Side-chain substitutions in a nanobody directed at a short-chain dehydrogenase

The target is a protein annotated as a short-chain dehydrogenase, and the sequence used here may represent a single domain. The site is largely helical, with aliphatic and aromatic side chains interspersed among charged ones.

Target sequence: MTRFIPLKSNNTDTPVLHIDSQAPLDFLFASADRRIRMARRLLECLDGADDSDVRYMANAALMLLSDGCDALDAVEKQVFRFVADGAAVRH

Starting nanobody (VHH) sequence: QVQLVESGGGLVQPGGSLRLSCAASGFTFSDYLMIWVRQAPGKGPEWIAYILMWYIGYRDDSTKGRFTISRDNAKNTLYLQMTSLKPEDTALYYCAGLNLSDDDPDYRGPGTQVTVSS

This is the structural model for those sequences.
Amino acid sequence: MTRFIPLKSNNTDTPVLHIDSQAPLDFLFASADRRIRMARRLLECLDGADDSDVRYMANAALMLLSDGCDALDAVEKQVFRFVADGAAVRH
Amino acid sequence: QVQLVESGGGLVQPGGSLRLSCAASGFTFSDYLMIWVRQAPGKGPEWIAYILMWYIGYRDDSTKGRFTISRDNAKNTLYLQMTSLKPEDTALYYCAGLNLSDDDPDYRGPGTQVTVSS
Repeated sequence: MTRFIPLKSNNTDTPVLHIDSQAPLDFLFASADRRIRMARRLLECLDGADDSDVRYMANAALMLLSDGCDALDAVEKQVFRFVADGAAVRH
Repeated sequence: QVQLVESGGGLVQPGGSLRLSCAASGFTFSDYLMIWVRQAPGKGPEWIAYILMWYIGYRDDSTKGRFTISRDNAKNTLYLQMTSLKPEDTALYYCAGLNLSDDDPDYRGPGTQVTVSS
């Protein structure tokens, strides 16, 4: 029932960062797509990275993927709601 | 005029296969999240799969990997490949489209009947 869903990447009992599960689908998808593509590029750079940076780069990629997947989950929530409500063309 | 027209349904024996098509016209097909939905008699609608750009979602428990959604934007057509059909798959199957922005309406087709029976 909640519009604003805490991101899984929060690290606390009091989550600050949320995703708007009712945002327009193009914004949700673009947010996911950008984060997933950025995570891929970051991971592609690991072979050339200094050993001291690799763990931070992997953690950053994981955060980007987690947030991107949460946005895709929000897309699916809208599909579920549309089908469950039997939503019709409005005009 | 916007149209979604499903085809490919019919009577099939258990274990058989069908390929459903949904021909779209009158709107920019590639700008829509497209969904296959089914509704058995006396039951609520059940989404099966949706496709948006490169991302595909399947309902985990309803089809157990037997159904595959795809789209061909050049032909403005959505597909559902169904295999290993069971009597429980008997339903009206229809396609639906969700507009990516809030400015345009969502659309739903009239459906094609799939009946799986000995």

Residues are numbered sequentially along each chain, not by an antibody convention. All structures and changes in binding described here are computational predictions, and none has been checked by experiment.

In the starting model, the nanobody's CDR1, CDR3 and framework meet target Val79, Phe82 and Val83, and CDR3 also reaches target Leu25 and Asp26. CDR2 lies against a surface that includes target Phe29, Asp33, Leu72 and Glu76. Each step modifies the current lead, initially this starting nanobody, and is judged against it.

The first step, Trp54→His in CDR2, is strongly disfavored by the calculation. The tryptophan rests against target Phe29, Asp33 and Ile36 and forms a hydrogen bond to Asp33, whereas the histidine variant cannot be placed reliably on the target. Histidine can also donate a hydrogen bond, so the result suggests that the broad nonpolar face or longer reach of the indole matters.

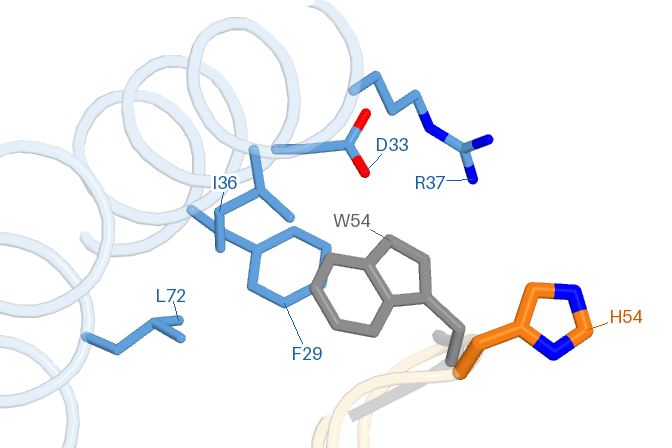
Trp54→His near target Phe29, Asp33 and Ile36, with the old side chain in gray, the new one in orange and target residues in blue. The close-ups each come from a single predicted structure, whose polar contacts are dashed; some don't hold up in repeat predictions, and the text doesn't count them.

Ile35→Val, in CDR1, is expected to reduce affinity. The isoleucine contacts target Val79 and Phe82, and with valine the binding mode becomes uncertain. Both side chains are hydrophobic and β-branched, but valine is one carbon smaller and probably fills this space less completely.

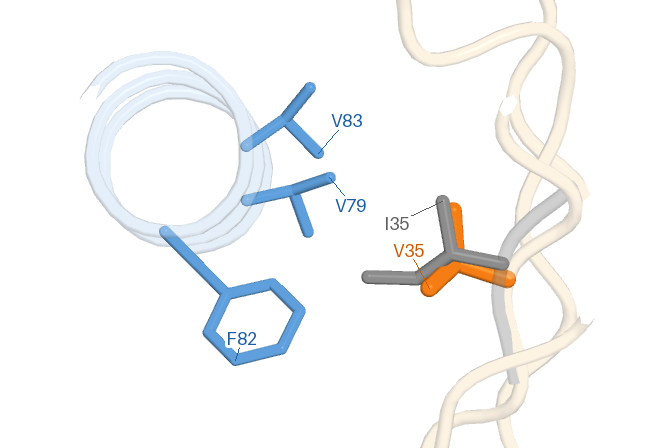
Ile35→Val beside target Val79, Phe82 and Val83.

In CDR3, Leu98→Val is expected to reduce affinity substantially. The leucine sits among target Leu25, Val79 and Phe82, bridging segments that are distant in sequence. The variant yields no dependable complex, plausibly because valine is too short to span them.

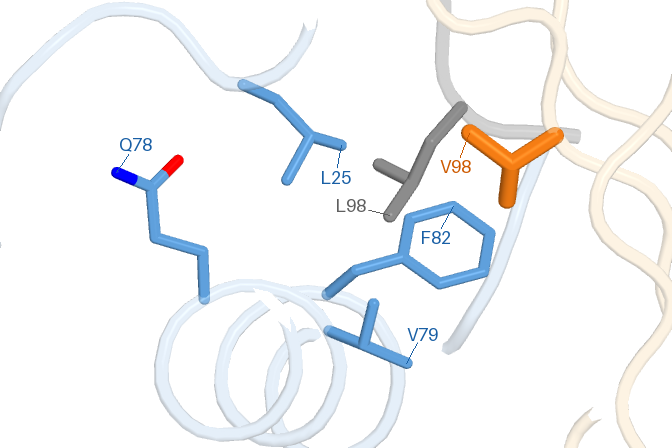
Leu98→Val among target Leu25, Gln78, Val79 and Phe82.

Tyr55→Asp, in CDR2, is heavily disfavored by the calculation. The tyrosine lies against target Leu72, while the aspartate variant has no well-defined position on the target. A short carboxylate is costly to remove from water and is probably a poor partner for a leucine.

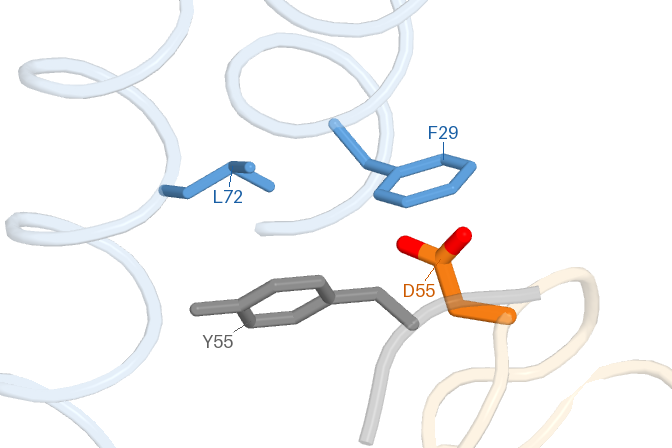
Tyr55→Asp near target Phe29 and Leu72, with the variant superimposed on the earlier design's pose.

Returning to CDR3, Leu98→Asn is strongly disfavored. No reliable arrangement replaces the leucine's contacts with target Leu25, Val79 and Phe82. Asparagine resembles leucine in outline but is polar, so together with the valine result this implies a need for both reach and hydrophobicity.

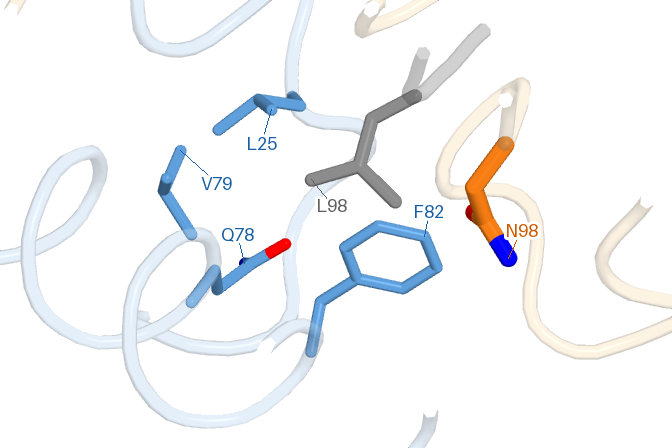
Leu98→Asn with target Leu25, Gln78, Val79 and Phe82.

The CDR2 substitution Tyr55→Phe is expected to reduce affinity, though less severely than aspartate at this position. Phenylalanine retains a ring that could cover target Leu72, yet the complex is no longer predicted with confidence. Both ring and hydroxyl appear to contribute, although the tyrosine's contacts do not explain the role of the hydroxyl.

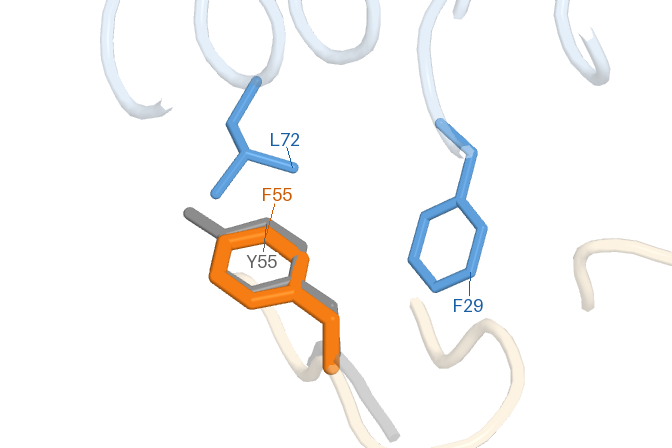
Tyr55→Phe next to target Phe29 and Leu72.

The next step combines Asp102→Asn and Asp106→Tyr in CDR3, and is expected to reduce affinity greatly. In the current lead, Asp102 only grazes target Pro24, while Asp106 rests on target Phe82. The variant loses two negative charges, gains a bulky ring and cannot be positioned with any certainty. The effect cannot be assigned to either substitution alone.

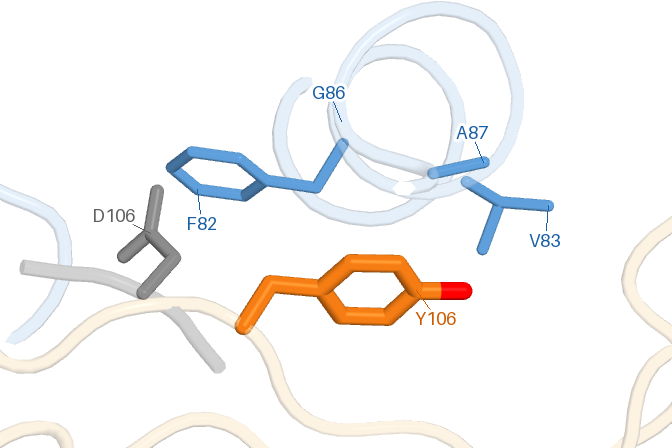
Asp106→Tyr near target Phe82, Val83, Gly86 and Ala87.

Pairing Leu98→Asn with Asp102→Asn is strongly disfavored by the calculation. With no trustworthy model of the variant, the fate of the glancing contact between residue 102 and target Pro24 is unknown. Removing the leucine from among target Leu25, Val79 and Phe82 carries a large penalty by itself, so this step says little about position 102.

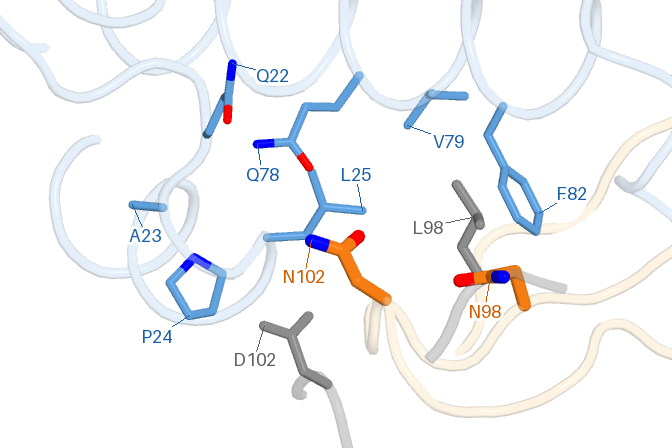
Leu98→Asn and Asp102→Asn with target Pro24, Leu25, Val79 and Phe82.

Met53→Gly in CDR2, together with Asp106→Tyr in CDR3, is expected to reduce affinity sharply. The original side chains contact target Phe29 and Phe82, respectively, and the variant's placement is unresolved. Glycine removes a side chain and may loosen the loop. The tyrosine, common to two strongly disfavored pairs, is also suspect, but neither change is tested alone. The starting nanobody remains the current lead.

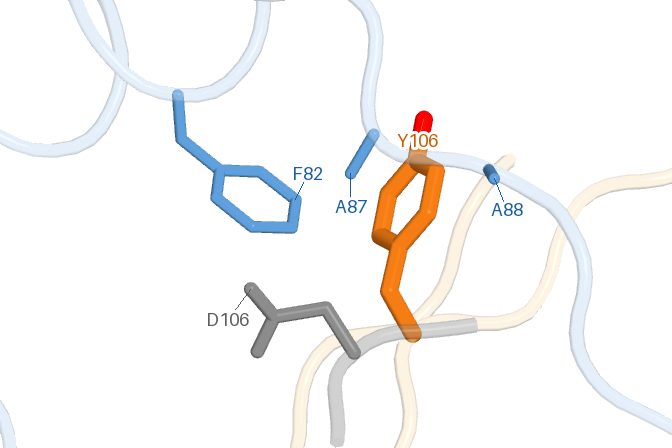
Asp106→Tyr beside target Phe82, Ala87 and Ala88.

Asn99→Pro, in CDR3, is favored by the calculation. Either residue only brushes target Leu25, and the new contacts arise in the nanobody framework, where Pro45 meets target Ala87 and Arg108 meets target Phe82. Proline restricts backbone rotation and may hold CDR3 in a shape that seats the nanobody more closely. This variant becomes the current lead.

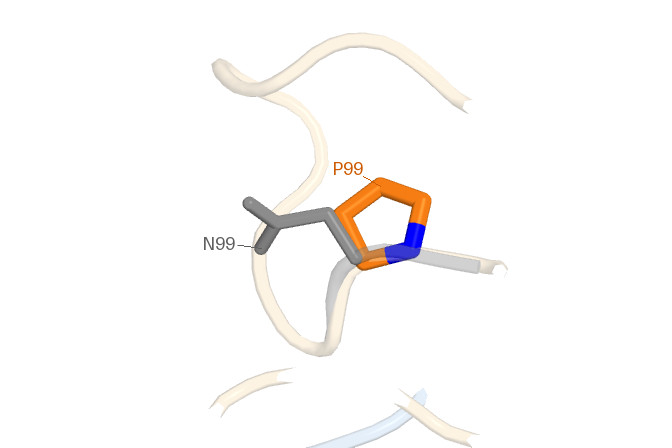
Asn99→Pro, with no target residue near enough to be shown.

On this background, Gly57→Ser in CDR2 is expected to enhance affinity. Glycine makes no persistent contact with the target, whereas serine forms a hydrogen bond to target Glu76. Supplying a donor to this carboxylate is the likely source of the gain, and the serine is carried forward with Pro99.

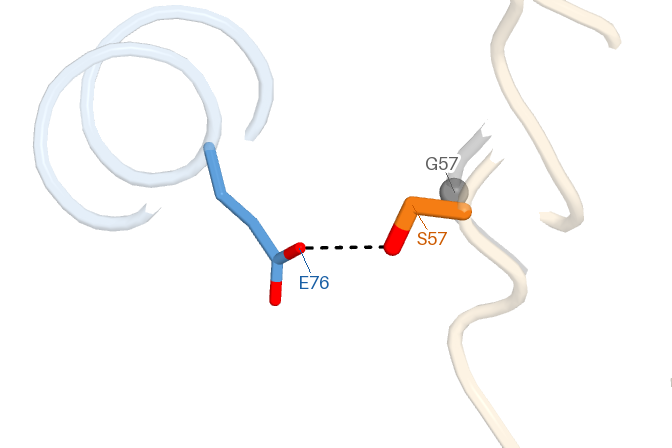
Gly57→Ser and target Glu76.

Asp102→Asn, now made alone in CDR3, is expected to leave affinity essentially unchanged. Aspartate and asparagine both lie against target Pro24, so the charge appears unimportant. This adds to the suspicion that Asp106→Tyr is responsible for the outcome of their earlier pairing, although the background differs. The current lead keeps Asp102.

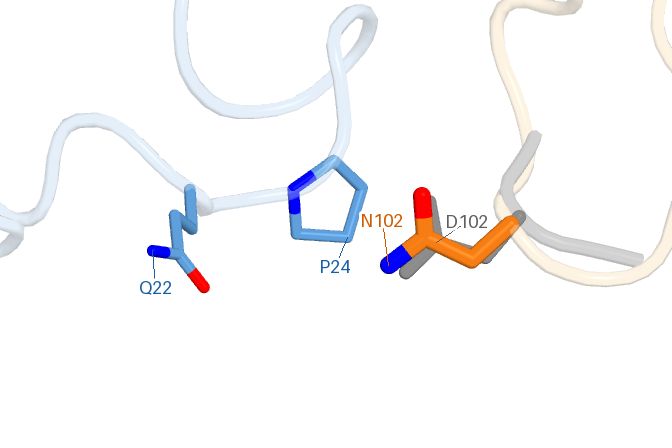
Asp102→Asn near target Gln22 and Pro24.

Leu52→Ile and Ser57→Asn, introduced together in CDR2, are favored by the calculation. Isoleucine keeps the leucine's contact with target Phe29 and adds target Val75, while asparagine preserves the hydrogen bond to target Glu76. Nanobody Tyr50 also reaches Val75 but gives up its own hydrogen bond to Glu76. Packing is lost between nanobody Trp47 and target Val83, and between nanobody Leu100 and target Leu25. Better coverage of Val75 may outweigh these losses, but the two substitutions cannot be separated, and both enter the current lead.

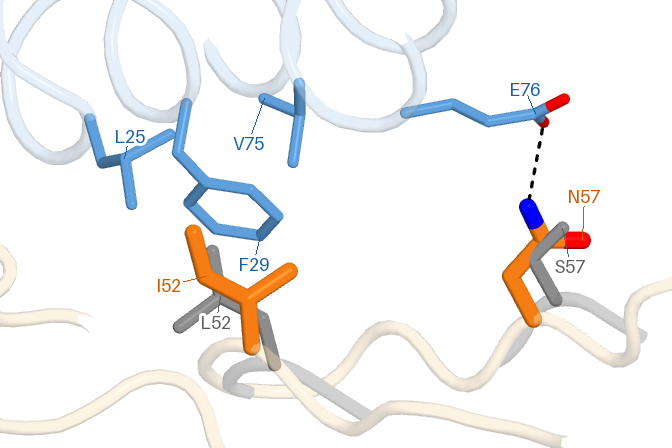
Leu52→Ile and Ser57→Asn with target Leu25, Phe29, Val75 and Glu76.

Met53→Asn, in the same loop, is neither favored nor disfavored. Asparagine contacts target Phe29 as methionine does, although the nanobody's adjacent Trp54 loses its packing against target Asp33. A long hydrophobic side chain seems unnecessary at position 53, and the current lead is unchanged.

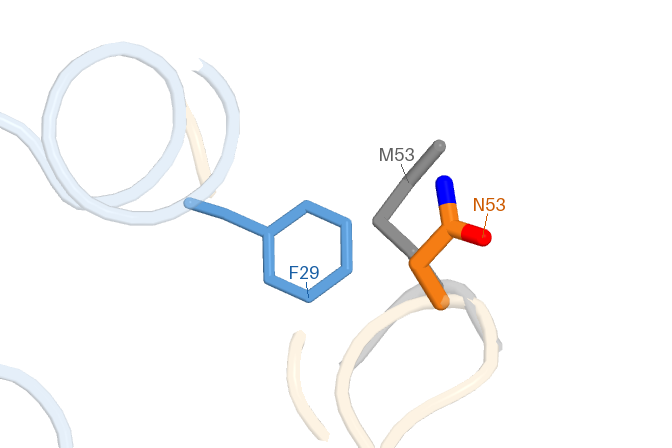
Met53→Asn against target Phe29.

Tyr50→Arg, also in CDR2, is expected to reduce affinity markedly. The tyrosine covers target Val75, Glu76 and Val79, and the arginine variant has no convincing bound arrangement. Although arginine could in principle pair with the glutamate, its flexible, charged side chain probably cannot replace a ring lying across the valines.

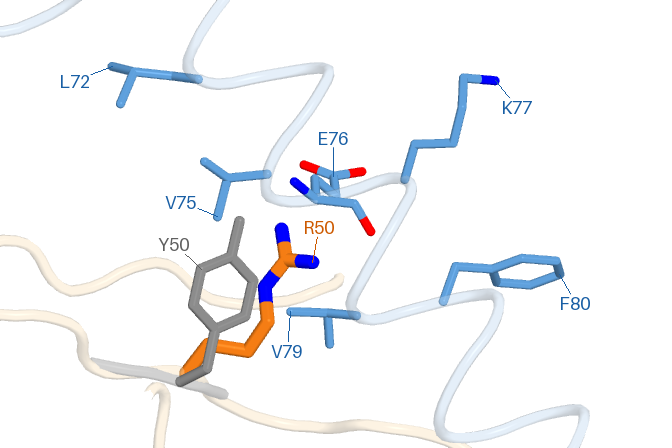
Tyr50→Arg near target Val75, Glu76 and Val79, with the variant overlaid on the earlier design's pose.

Ile52→Val in CDR2, combined with Asp106→Trp in CDR3, is disfavored by the calculation. Valine retains target Phe29 but no longer reaches Val75, while tryptophan keeps target Phe82 and adds Gly86. The framework contacts also shift. Nanobody Trp47 regains target Val83, and target Ala87 exchanges nanobody Pro45 for Tyr94. Nanobody Arg108 loses its packing on target Phe82 and its hydrogen bond to that residue's backbone, bonding instead to the backbone of Ala87. Either the shorter side chain or this rearrangement could account for the penalty, and neither substitution is kept.

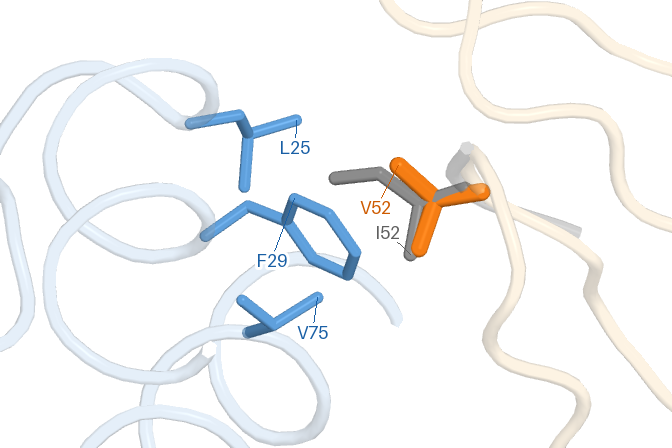
Ile52→Val with target Leu25, Phe29 and Val75.

Asp106→Glu, in CDR3, is expected to have no appreciable effect on affinity. Glutamate preserves both the charge and the contact with target Phe82, and its extra methylene group seems to be accommodated without benefit. Aspartate stays in the current lead.

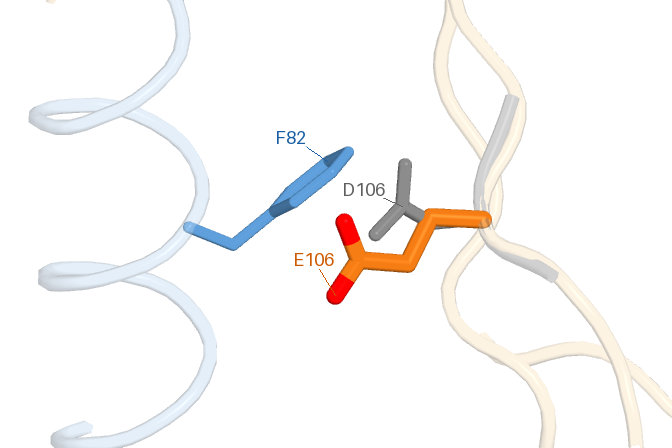
Asp106→Glu beside target Phe82.

Tyr50→Ser, in CDR2, is strongly disfavored by the calculation. Serine keeps a hydroxyl but lacks the ring that covers target Val75, Glu76 and Val79, and the variant's orientation on the target is uncertain. Taken with the arginine result, this points to aromatic packing as the main contribution of position 50.

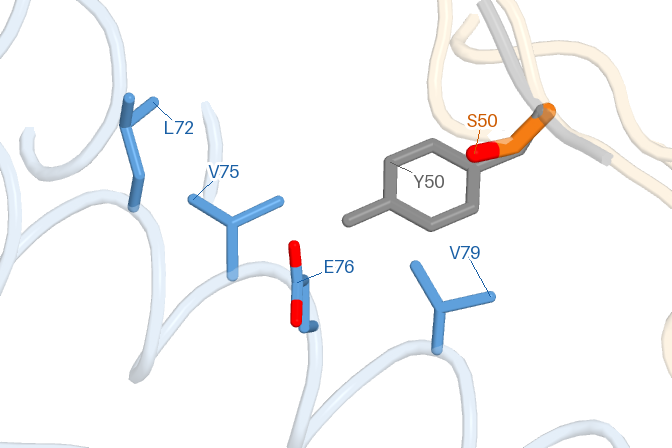
Tyr50→Ser near target Leu72, Val75, Glu76 and Val79.

The best design of the series therefore carries Leu52→Ile, Gly57→Asn (by way of serine) and Asn99→Pro. It is strongly favored by the calculation over the starting nanobody, and its interface is predicted with confidence.

Its sequence is: QVQLVESGGGLVQPGGSLRLSCAASGFTFSDYLMIWVRQAPGKGPEWIAYIIMWYINYRDDSTKGRFTISRDNAKNTLYLQMTSLKPEDTALYYCAGLPLSDDDPDYRGPGTQVTVSS

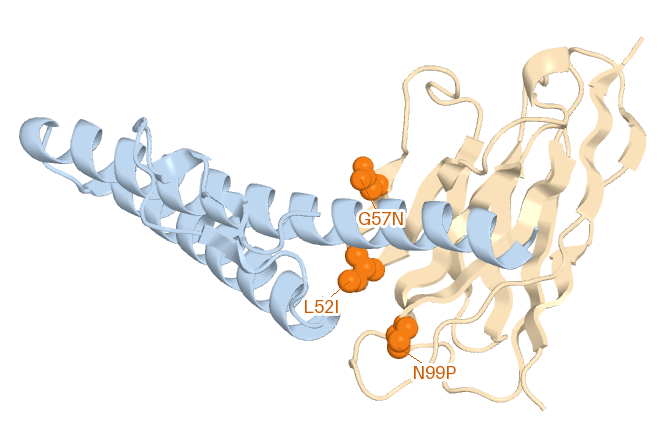
The whole final complex, with the target in pale blue, the nanobody in pale orange and the side chains that differ from the start as orange spheres.

Overall, the predictions favor a binder that covers the target's nonpolar surface with closely fitted side chains. Around target Leu25, Val79 and Phe82, they favor aliphatic residues of sufficient length, namely nanobody Ile35 and Leu98. In CDR2 they favor large aromatics: Tyr50 across target Val75 and Val79, Trp54 on target Phe29 and Ile36 with a hydrogen bond to Asp33, and Tyr55 against target Phe29 and Leu72. Framework packing around target Val83, and backbone hydrogen bonds from nanobody Leu100 to target Leu25 and Asp26, also support the modelled interface, although no substitution probes them directly.

Around this core, the calculation favors proline at nanobody position 99 and a small hydrogen-bond donor at 57 facing target Glu76, with the best result coming from Asn57 together with Ile52. It tolerates asparagine at 53 or 102 and glutamate at 106, whereas large aromatics at 106 appear only in disfavored pairs. Above all, the predictions argue against shortening nanobody Ile35 or Leu98, making position 98 polar, removing the hydroxyl of Tyr55, or exchanging the CDR2 aromatics for smaller or charged side chains.